Designing a nanobody against a plasmid stabilization protein

The target is a plasmid stabilization system protein from Candidatus Gottesmanbacteria, or possibly one domain of it.

Target sequence: MPLILPIGKKIHKQIKKYSLQKKFDKQTKLLILNPNHSSLNLEILEPKHRCVYSFRLDRKFRALCLFDIQKQTIEIIKITVHYQ

Starting nanobody: QVQLVESGGGSVQAGGSLRLSCAASGSTLSTYVVGWFRQAPGKEREGVAALLGRYGVPYYADSVKGRFTVSLDNAKNTVYLQMNSLKPEDTALYYCAAADDDIIDLLNPEKYAYWGQGTQVTVSA

The two are predicted to dock like this:
């Protein structure tokens, strides 16, 4: 099972600002335990060789992450809105 | 703190391609979110594409996904918008913009602090 790296200061600030902590905890647990779970909507972003993925936090928000296959780690790099 | 200058606009027939450039000075674009926006006559400015400069990760509006590509050349401190398979509805004044990398609504022009002057793209049927 991959390890989620410590959450960066800017990401933690965004999670707090938008009251996403519960949804973030739930979805990151699913990301580790069942990445095919439909509520995640896990998608690889182009260019695929960079190993950047997007997954749903809720109806409005998504998180972007980097998978490091060699180290078996996941870095959360950005919180974004799903669309306008 | 960052100055942006667009270039590369012009007229093209439908199905054609254009590449827009956004050259930056004053600060390194790799520390910003860089966005491309467009405004057609009588319409509001809308987000087209964005790039997370630090990670090189692009984001696209649905209307251009698969046709447009955003990229950053760090050595030249320049962001590009490659526009392929152009349609008449892509006709607009195109702007480059930059924002602090803590914004989350990447295609919302109201979140961007620095703007270029705009370059016109015209696509004829």
């Amino acid at each position: 099972m991959p390890l989620i790296l410590p959450i960066g200061k800017k990401i933690h600030k965004q999670i707090k600002k938008y009251s996403l902590q519960k949804k973030f905890d739930k979805q990151t647990k699913l990301l580790i335990l069942n990445p095919n779970h439909s509520s995640l909507n896990l998608e690889i972003l182009e260019p695929k060789h960079r190993c950047v993925y997007s997954f749903r936090l809720d109806r409005k928000f998504r998180a972007l992450c980097l998978f490091d296959i060699q180290k078996q780690t996941i870095e959360i790099i950005k919180i974004t809105v799903h669309y306008q | 703190q960052v100055q942006l200058v667009e270039s590369g606009g012009g007229s093209v027939q439908a199905g054609g391609s254009l590449r827009l450039s956004c050259a930056a000075s004053g600060s390194t674009l790799s520390t910003y979110v860089v966005g491309w926006f467009r405004q057609a006559p009588g319409k509001e400015r809308e987000g087209v594409a964005a790039l997370l400069g630090r990670y090189g990760v692009p984001y696209y509006a649905d209307s251009v996904k698969g046709r447009f590509t955003v990229s950053l050349d760090n050595a030249k401190n320049t962001v590009y918008l490659q526009m392929n398979s152009l349609k008449p509805e892509d006709t607009a004044l195109y702007y480059c913009a930059a924002a602090d990398d803590d914004i989350i609504d990447l295609l919302n022009p109201e979140k961007y602090a620095y703007w270029g002057q705009g370059t016109q793209v015209t696509v004829s049927a």

Numbering runs sequentially along each chain, with no antibody scheme. The target's site combines helix residues such as K10, Q14 and Y18, a strand running through I77 to T80, and loop residues including L45 and V81 to Y83. The binder approaches with its CDR2 and CDR3 loops. All structures and binding outcomes here are computed predictions, not laboratory measurements. Each variant is built on, and compared with, the best design so far, called the baseline. Mutations are always in the binder.

Q: In CDR3, I103 makes a backbone hydrogen bond to the target's K78, while I104 packs against target residues including Y18, F61 and V81. Does I103Q+I104E make the binder stick better?

A: No, predicted binding is worse, and no reliable pose emerges. Losing two hydrophobic side chains may be costly, but their effects cannot be separated here.

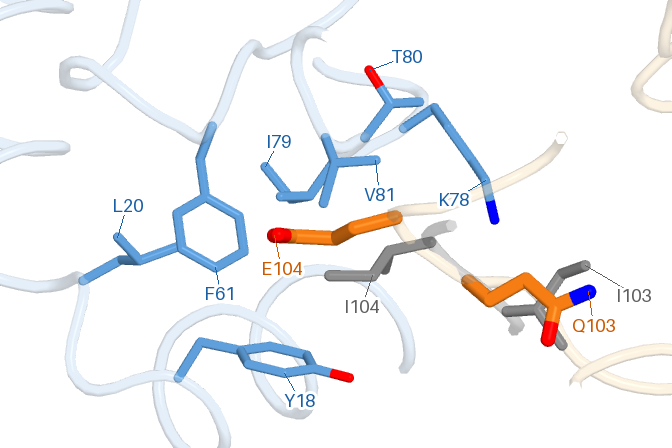
I103Q+I104E overlaid on the baseline pose near target Y18, F61 and K78, with old side chains gray, new ones orange and target residues blue. These views use one predicted model apiece and draw its polar contacts as dashes; only those that persist from model to model count as bonds in the text.

Q: I104 has those same contacts, and nearby L106 only grazes the target's K78 and T80. Is I104E+L106E a stronger or weaker binder?

A: Stronger, by prediction, and it becomes the baseline. E104 hydrogen-bonds to the target's Y18 and keeps the backbone pairing with V81. E106 forms a salt bridge with target K78 and a hydrogen bond to T80, while binder Y59, D105 and L107 gain contacts with target H82. The acids plausibly suit these polar partners, though neither earns the credit alone. The earlier setback therefore probably reflects I103Q or the absence of E106.

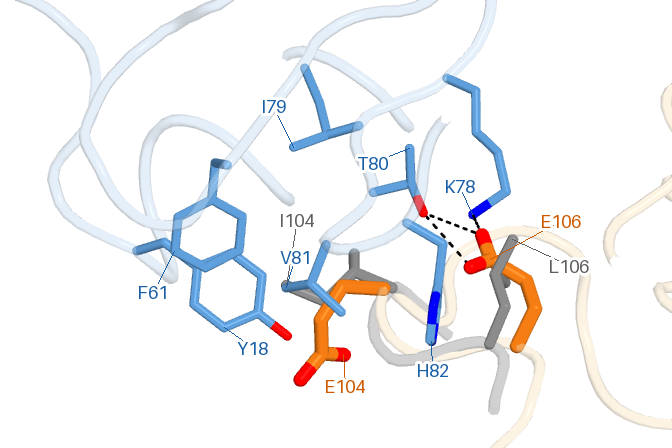
I104E+L106E beside target Y18, K78, T80 and V81.

Q: Y59 in CDR2 rests on the target's H82, and D102 in CDR3 makes a backbone hydrogen bond to its Q14. Does Y59F+D102N push affinity up or down?

A: Neither, the prediction suggests, so the baseline stays. Both contacts survive, and the target's K10 gains packing from N102 and a salt bridge from binder D100. Neither the hydroxyl at 59 nor the charge at 102 appears essential.

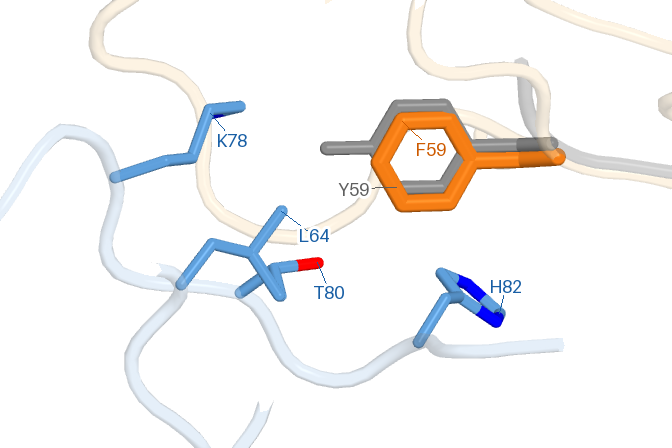
Y59F near target T80 and H82.

Q: D105 in CDR3 packs against the target's V81 and H82 and hydrogen-bonds to H82. Would D105P make binding worse or better?

A: Far worse, as modelled, with no dependable pose. Proline cannot offer the same side-chain hydrogen bond and may distort the loop.

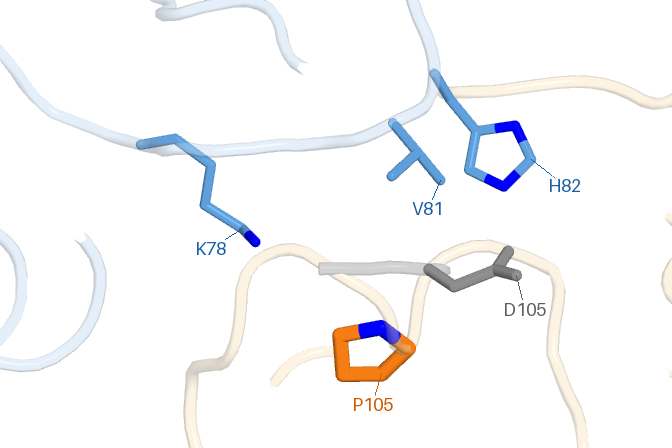
D105P overlaid on the baseline pose near target V81 and H82.

Q: L107 in CDR3 also leans on the target's H82. How would binding shift with L107S?

A: It is predicted to weaken sharply, and the binder finds no convincing placement. Serine is probably too small and polar to replace leucine against the histidine ring.

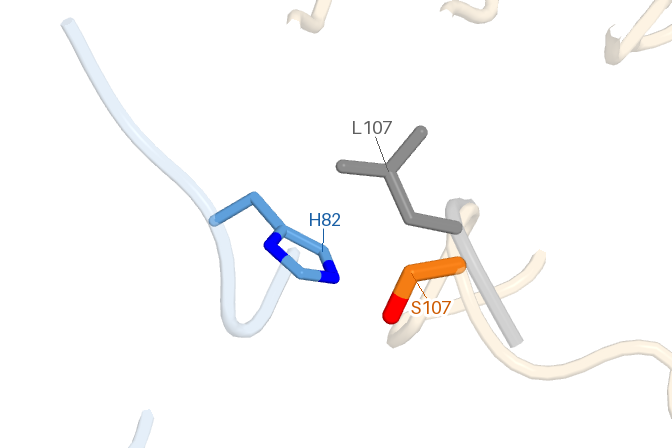
L107S overlaid on the baseline pose beside target H82.

Q: G56 in CDR2 makes a backbone hydrogen bond to the target's R50, and E106 engages its K78 and T80. Does G56N+E106L improve binding?

A: No, computed binding worsens. N56 keeps the backbone bond, but L106 merely packs on target T80, and binder E104 loses contacts with target F61 and T80. The missing salt bridge is a likely cause, although G56N may contribute.

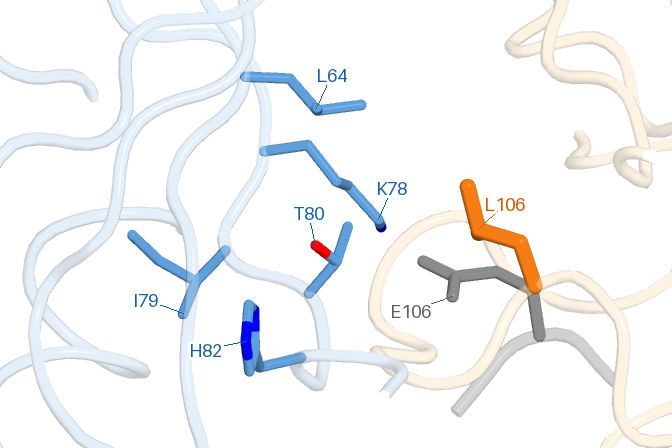
E106L near target K78 and T80.

Q: D105 and L107 both contact the target's H82. Is D105G+L107Q stronger or weaker than the baseline?

A: Much weaker in the prediction, with no trustworthy pose. Glycine removes one side chain and glutamine makes the other polar, presumably undermining the hold on that histidine.

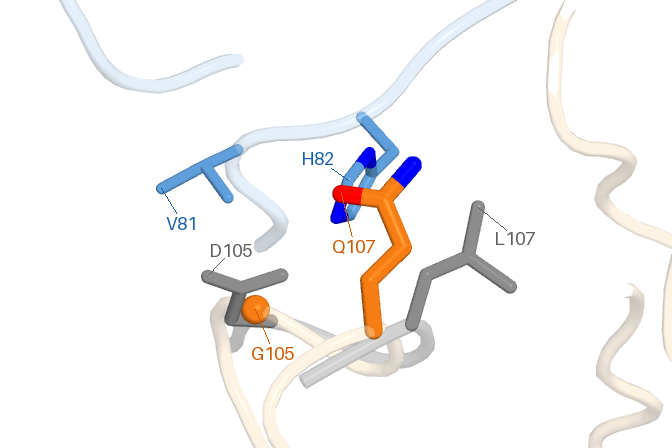
D105G+L107Q overlaid on the baseline pose near target V81 and H82.

Q: V57 in CDR2 packs against the target's V52. Does V57F move affinity up or down?

A: Down, according to the prediction. F57 reaches the target's L45 and L64 as well as V52, so the contacts do not explain the loss. The ring may simply fit awkwardly.

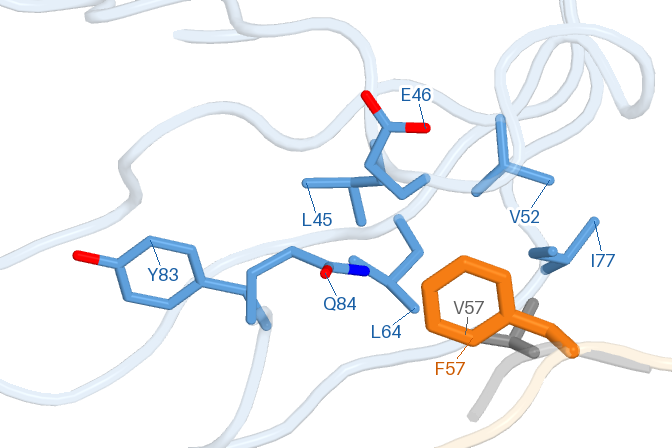
V57F among target L45, V52 and L64.

Q: Y59 still rests on the target's H82. Would Y59L be worse or better?

A: Better, as computed, and it joins the baseline. L59 touches both H82 and Y83 of the target, and binder V57 adds packing on target L45 and Y83. Since phenylalanine brought no gain in its paired variant, leucine's smaller, nonaromatic shape may be what lets CDR2 settle in.

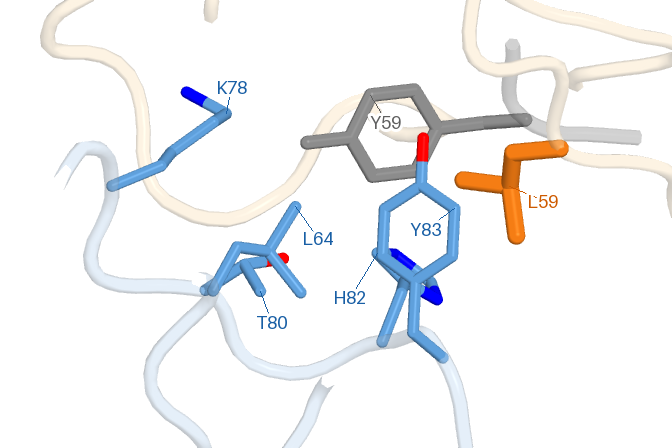
Y59L beside target H82 and Y83.

Q: L52 in CDR2 now packs on the target's K78 and Y83. How would binding respond to L52I?

A: It would probably not shift, the prediction says, and we keep leucine. I52 holds both contacts, though binder V57 loses target L45. A similarly sized hydrophobic residue seems to serve equally well.

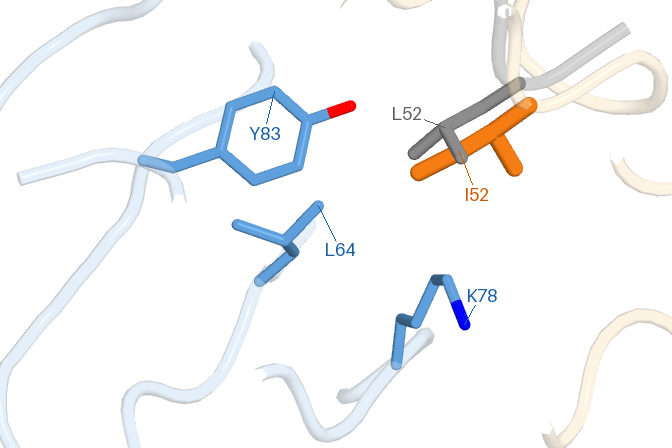
L52I near target K78 and Y83.

Q: Y55 in CDR2 packs on the target's I77 and makes a backbone hydrogen bond to R50. D101 in CDR3 forms a salt bridge with target K10 and a backbone bond to K78. Does Y55M+D101Y help the binder stick?

A: No, predicted binding is far worse, and the pose becomes uncertain. Lost aromatic packing at 55 or added bulk at 101 could be responsible.

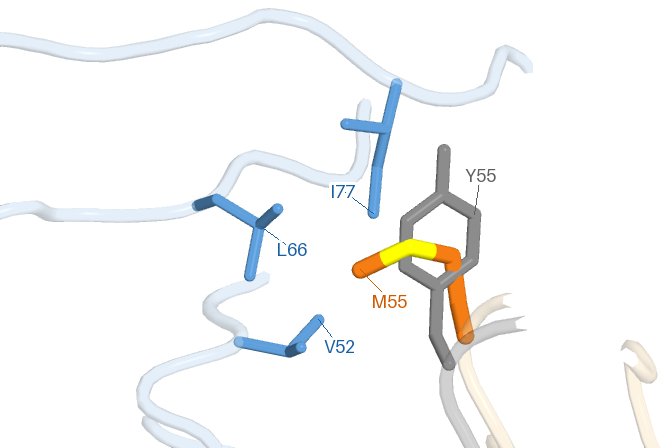
Y55M overlaid on the baseline pose near target V52, L66 and I77.

Q: G56 and D102 make backbone bonds to the target's R50 and Q14 respectively, and L107 touches its H82. Is G56D+D102N+L107V stronger or weaker?

A: Much weaker, as modelled, even though D56 gains a salt bridge with target R50. N102 keeps its bond, but V107 packs on target Y83 instead of H82, and binder V57 and L59 lose contacts. D102N was tolerated earlier, so suspicion falls on the other two mutations.

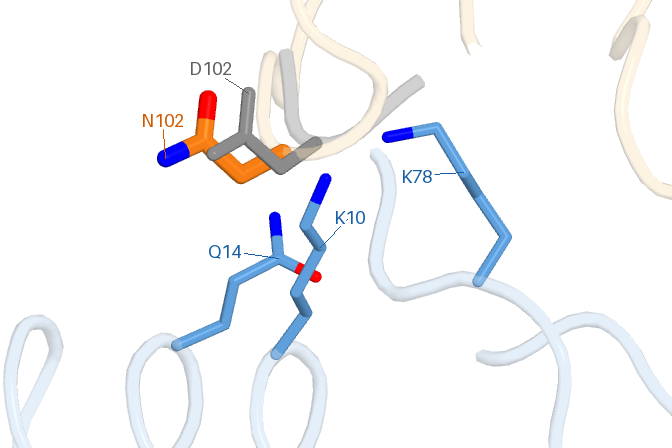
D102N near target K10 and Q14.

Q: L52 packs on the target's K78 and Y83, while P58 in CDR2 only brushes its E46, P47 and Y83. Does L52A+P58L send affinity up or down?

A: Far down, by prediction. A52 has no lasting target contact, and L58 just skims target Y83. Alanine is probably too short, and losing proline may loosen the loop.

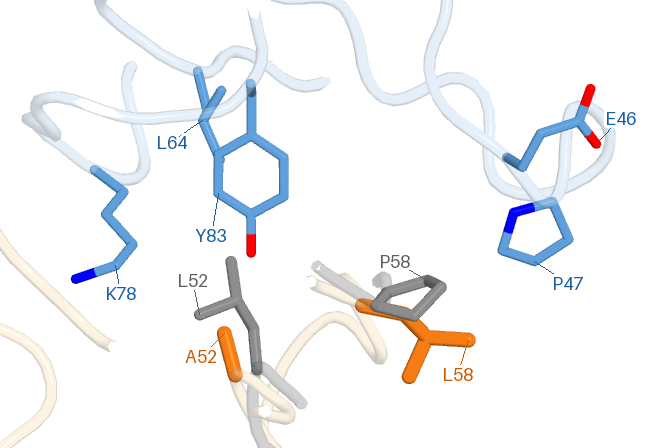
L52A+P58L near target P47, K78 and Y83.

Q: P58 has those same light contacts, and I103 bonds through its backbone to the target's K78. Would P58M+I103Q be worse or better?

A: Far worse, in the computed result. M58 makes a backbone bond with target E46 and packs on P47, and Q103 keeps its bond. But the pose shifts, and binder Y55 and D102 lose their bonds to target R50 and Q14. Either original residue may help hold the binder's orientation.

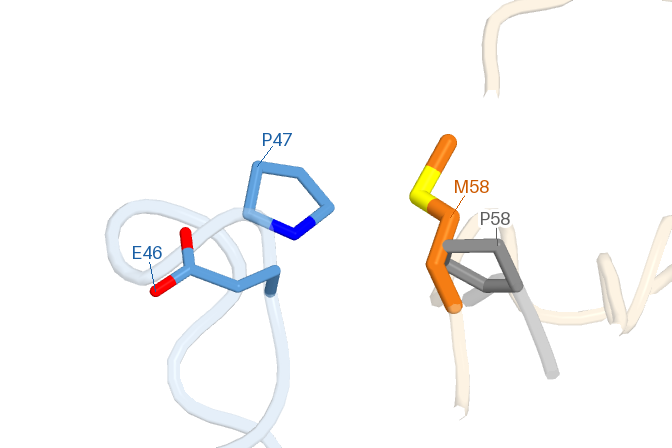
P58M beside target E46 and P47.

Q: D105 sits against the target's V81 and H82. How would binding shift with D105R?

A: It is expected to weaken greatly, with no credible pose. A long, positive side chain probably cannot reproduce the short aspartate's bond to that histidine.

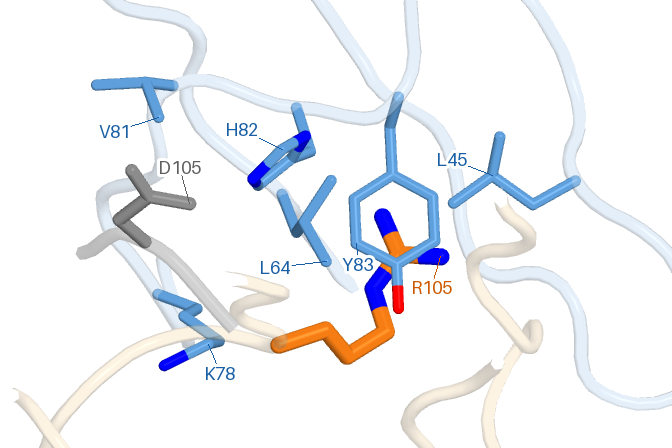
D105R overlaid on the baseline pose near target V81, H82 and Y83.

Q: Starting from the same contacts with target V81 and H82, does D105T improve binding?

A: No, predicted binding is far worse, again without a settled pose. Threonine is small and polar, which suggests that aspartate's particular charge or geometry matters.

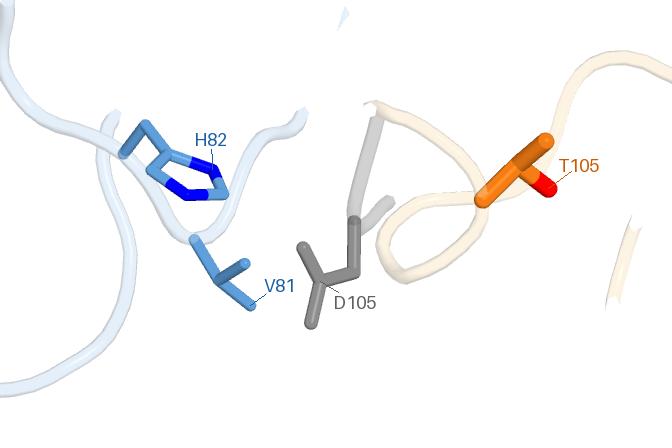
D105T near target V81 and H82.

Q: V33 in CDR1 grazes the target's K78, P58 brushes its E46, P47 and Y83, and D105 holds its V81 and H82. Is V33E+P58S+D105Q stronger or weaker?

A: Weaker, as computed. E33 gains a salt bridge with target K78 and S58 a backbone bond with E46, but the pose moves. Q105 retains only target V81, binder L59 leaves target H82, and binder D101 loses its salt bridge. The new bonds apparently do not repay those losses.

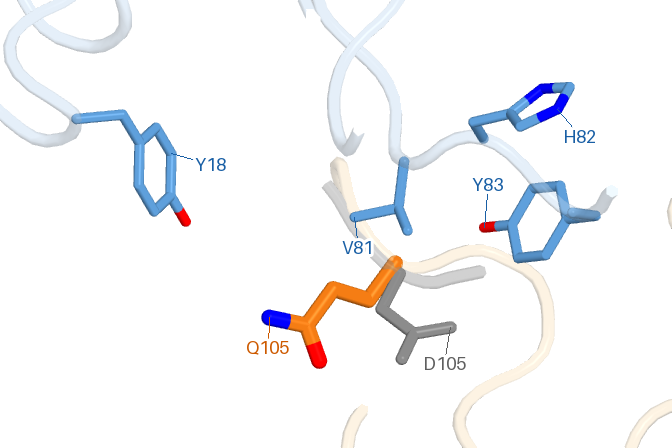
D105Q near target V81 and H82.

Q: T31 in CDR1 has no persistent target contact, V57 packs on the target's L45, V52 and Y83, and D101 engages its K10 and K78. Does T31E+V57I+D101S push affinity up or down?

A: Up, by prediction, and all three enter the baseline. I57 adds packing on target R50 and a backbone bond to Y83. S101 trades the salt bridge with target K10 for a hydrogen bond and keeps the backbone bond to K78. E31 makes no steady contact. Isoleucine may fill space that phenylalanine fits poorly, but no mutation here is tested alone.

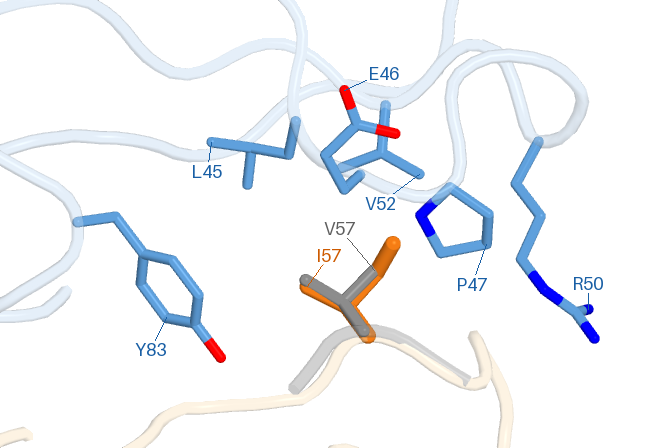
V57I among target L45, R50, V52 and Y83.

Q: L52, I103 and E106 all contact the target's K78, through packing, a backbone bond and a salt bridge respectively. Would L52Y+I103E+E106Q be worse or better?

A: Far worse in the prediction, with no reliable pose. Crowding at 52, a new charge at 103 and the lost charge at 106 are all possible causes.

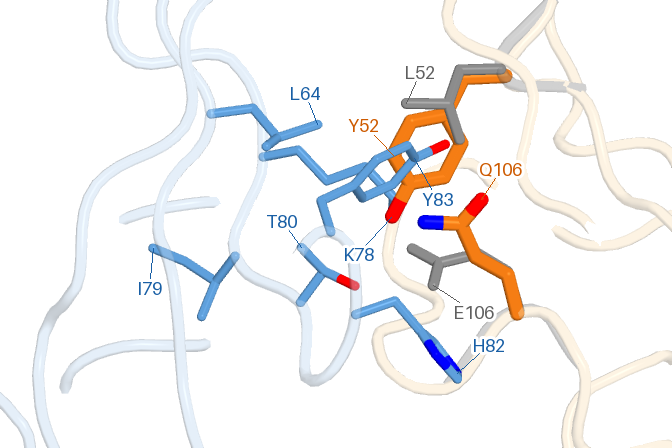
L52Y+E106Q overlaid on the baseline pose near target K78, T80 and Y83.

The best design carries T31E+V57I+Y59L+D101S+I104E+L106E. It is predicted to bind far better than the start, with a confidently modelled interface.

Final sequence: QVQLVESGGGSVQAGGSLRLSCAASGSTLSEYVVGWFRQAPGKEREGVAALLGRYGIPLYADSVKGRFTVSLDNAKNTVYLQMNSLKPEDTALYYCAAADSDIEDELNPEKYAYWGQGTQVTVSA

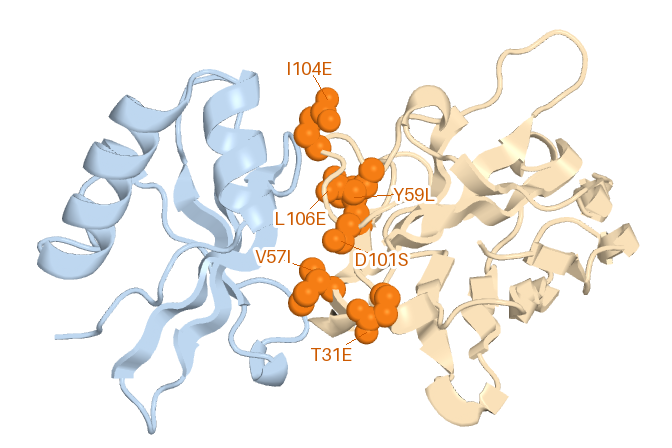
The final complex, with the target pale blue, the binder pale orange and side chains that differ from the start as orange spheres.

What does this target want? In CDR3, the predictions favor glutamates at 104 and 106, facing the target's Y18 and its K78 and T80, and aspartate at 105 with leucine at 107 against its H82. Binder residues 101 to 104 supply backbone hydrogen bonds, while D100 and a small polar residue at 101 meet the target's K10. In CDR2, they favor medium-sized aliphatic side chains at 52, 57 and 59 around the target's Y83, with Y55 on its I77.

They argue against replacing binder D105 or L107 and against phenylalanine at 57. More tentatively, since those mutations came in groups, they favor keeping G56, P58 and I103. An added salt bridge is no guarantee of predicted gain when the contacts around the target's H82 give way.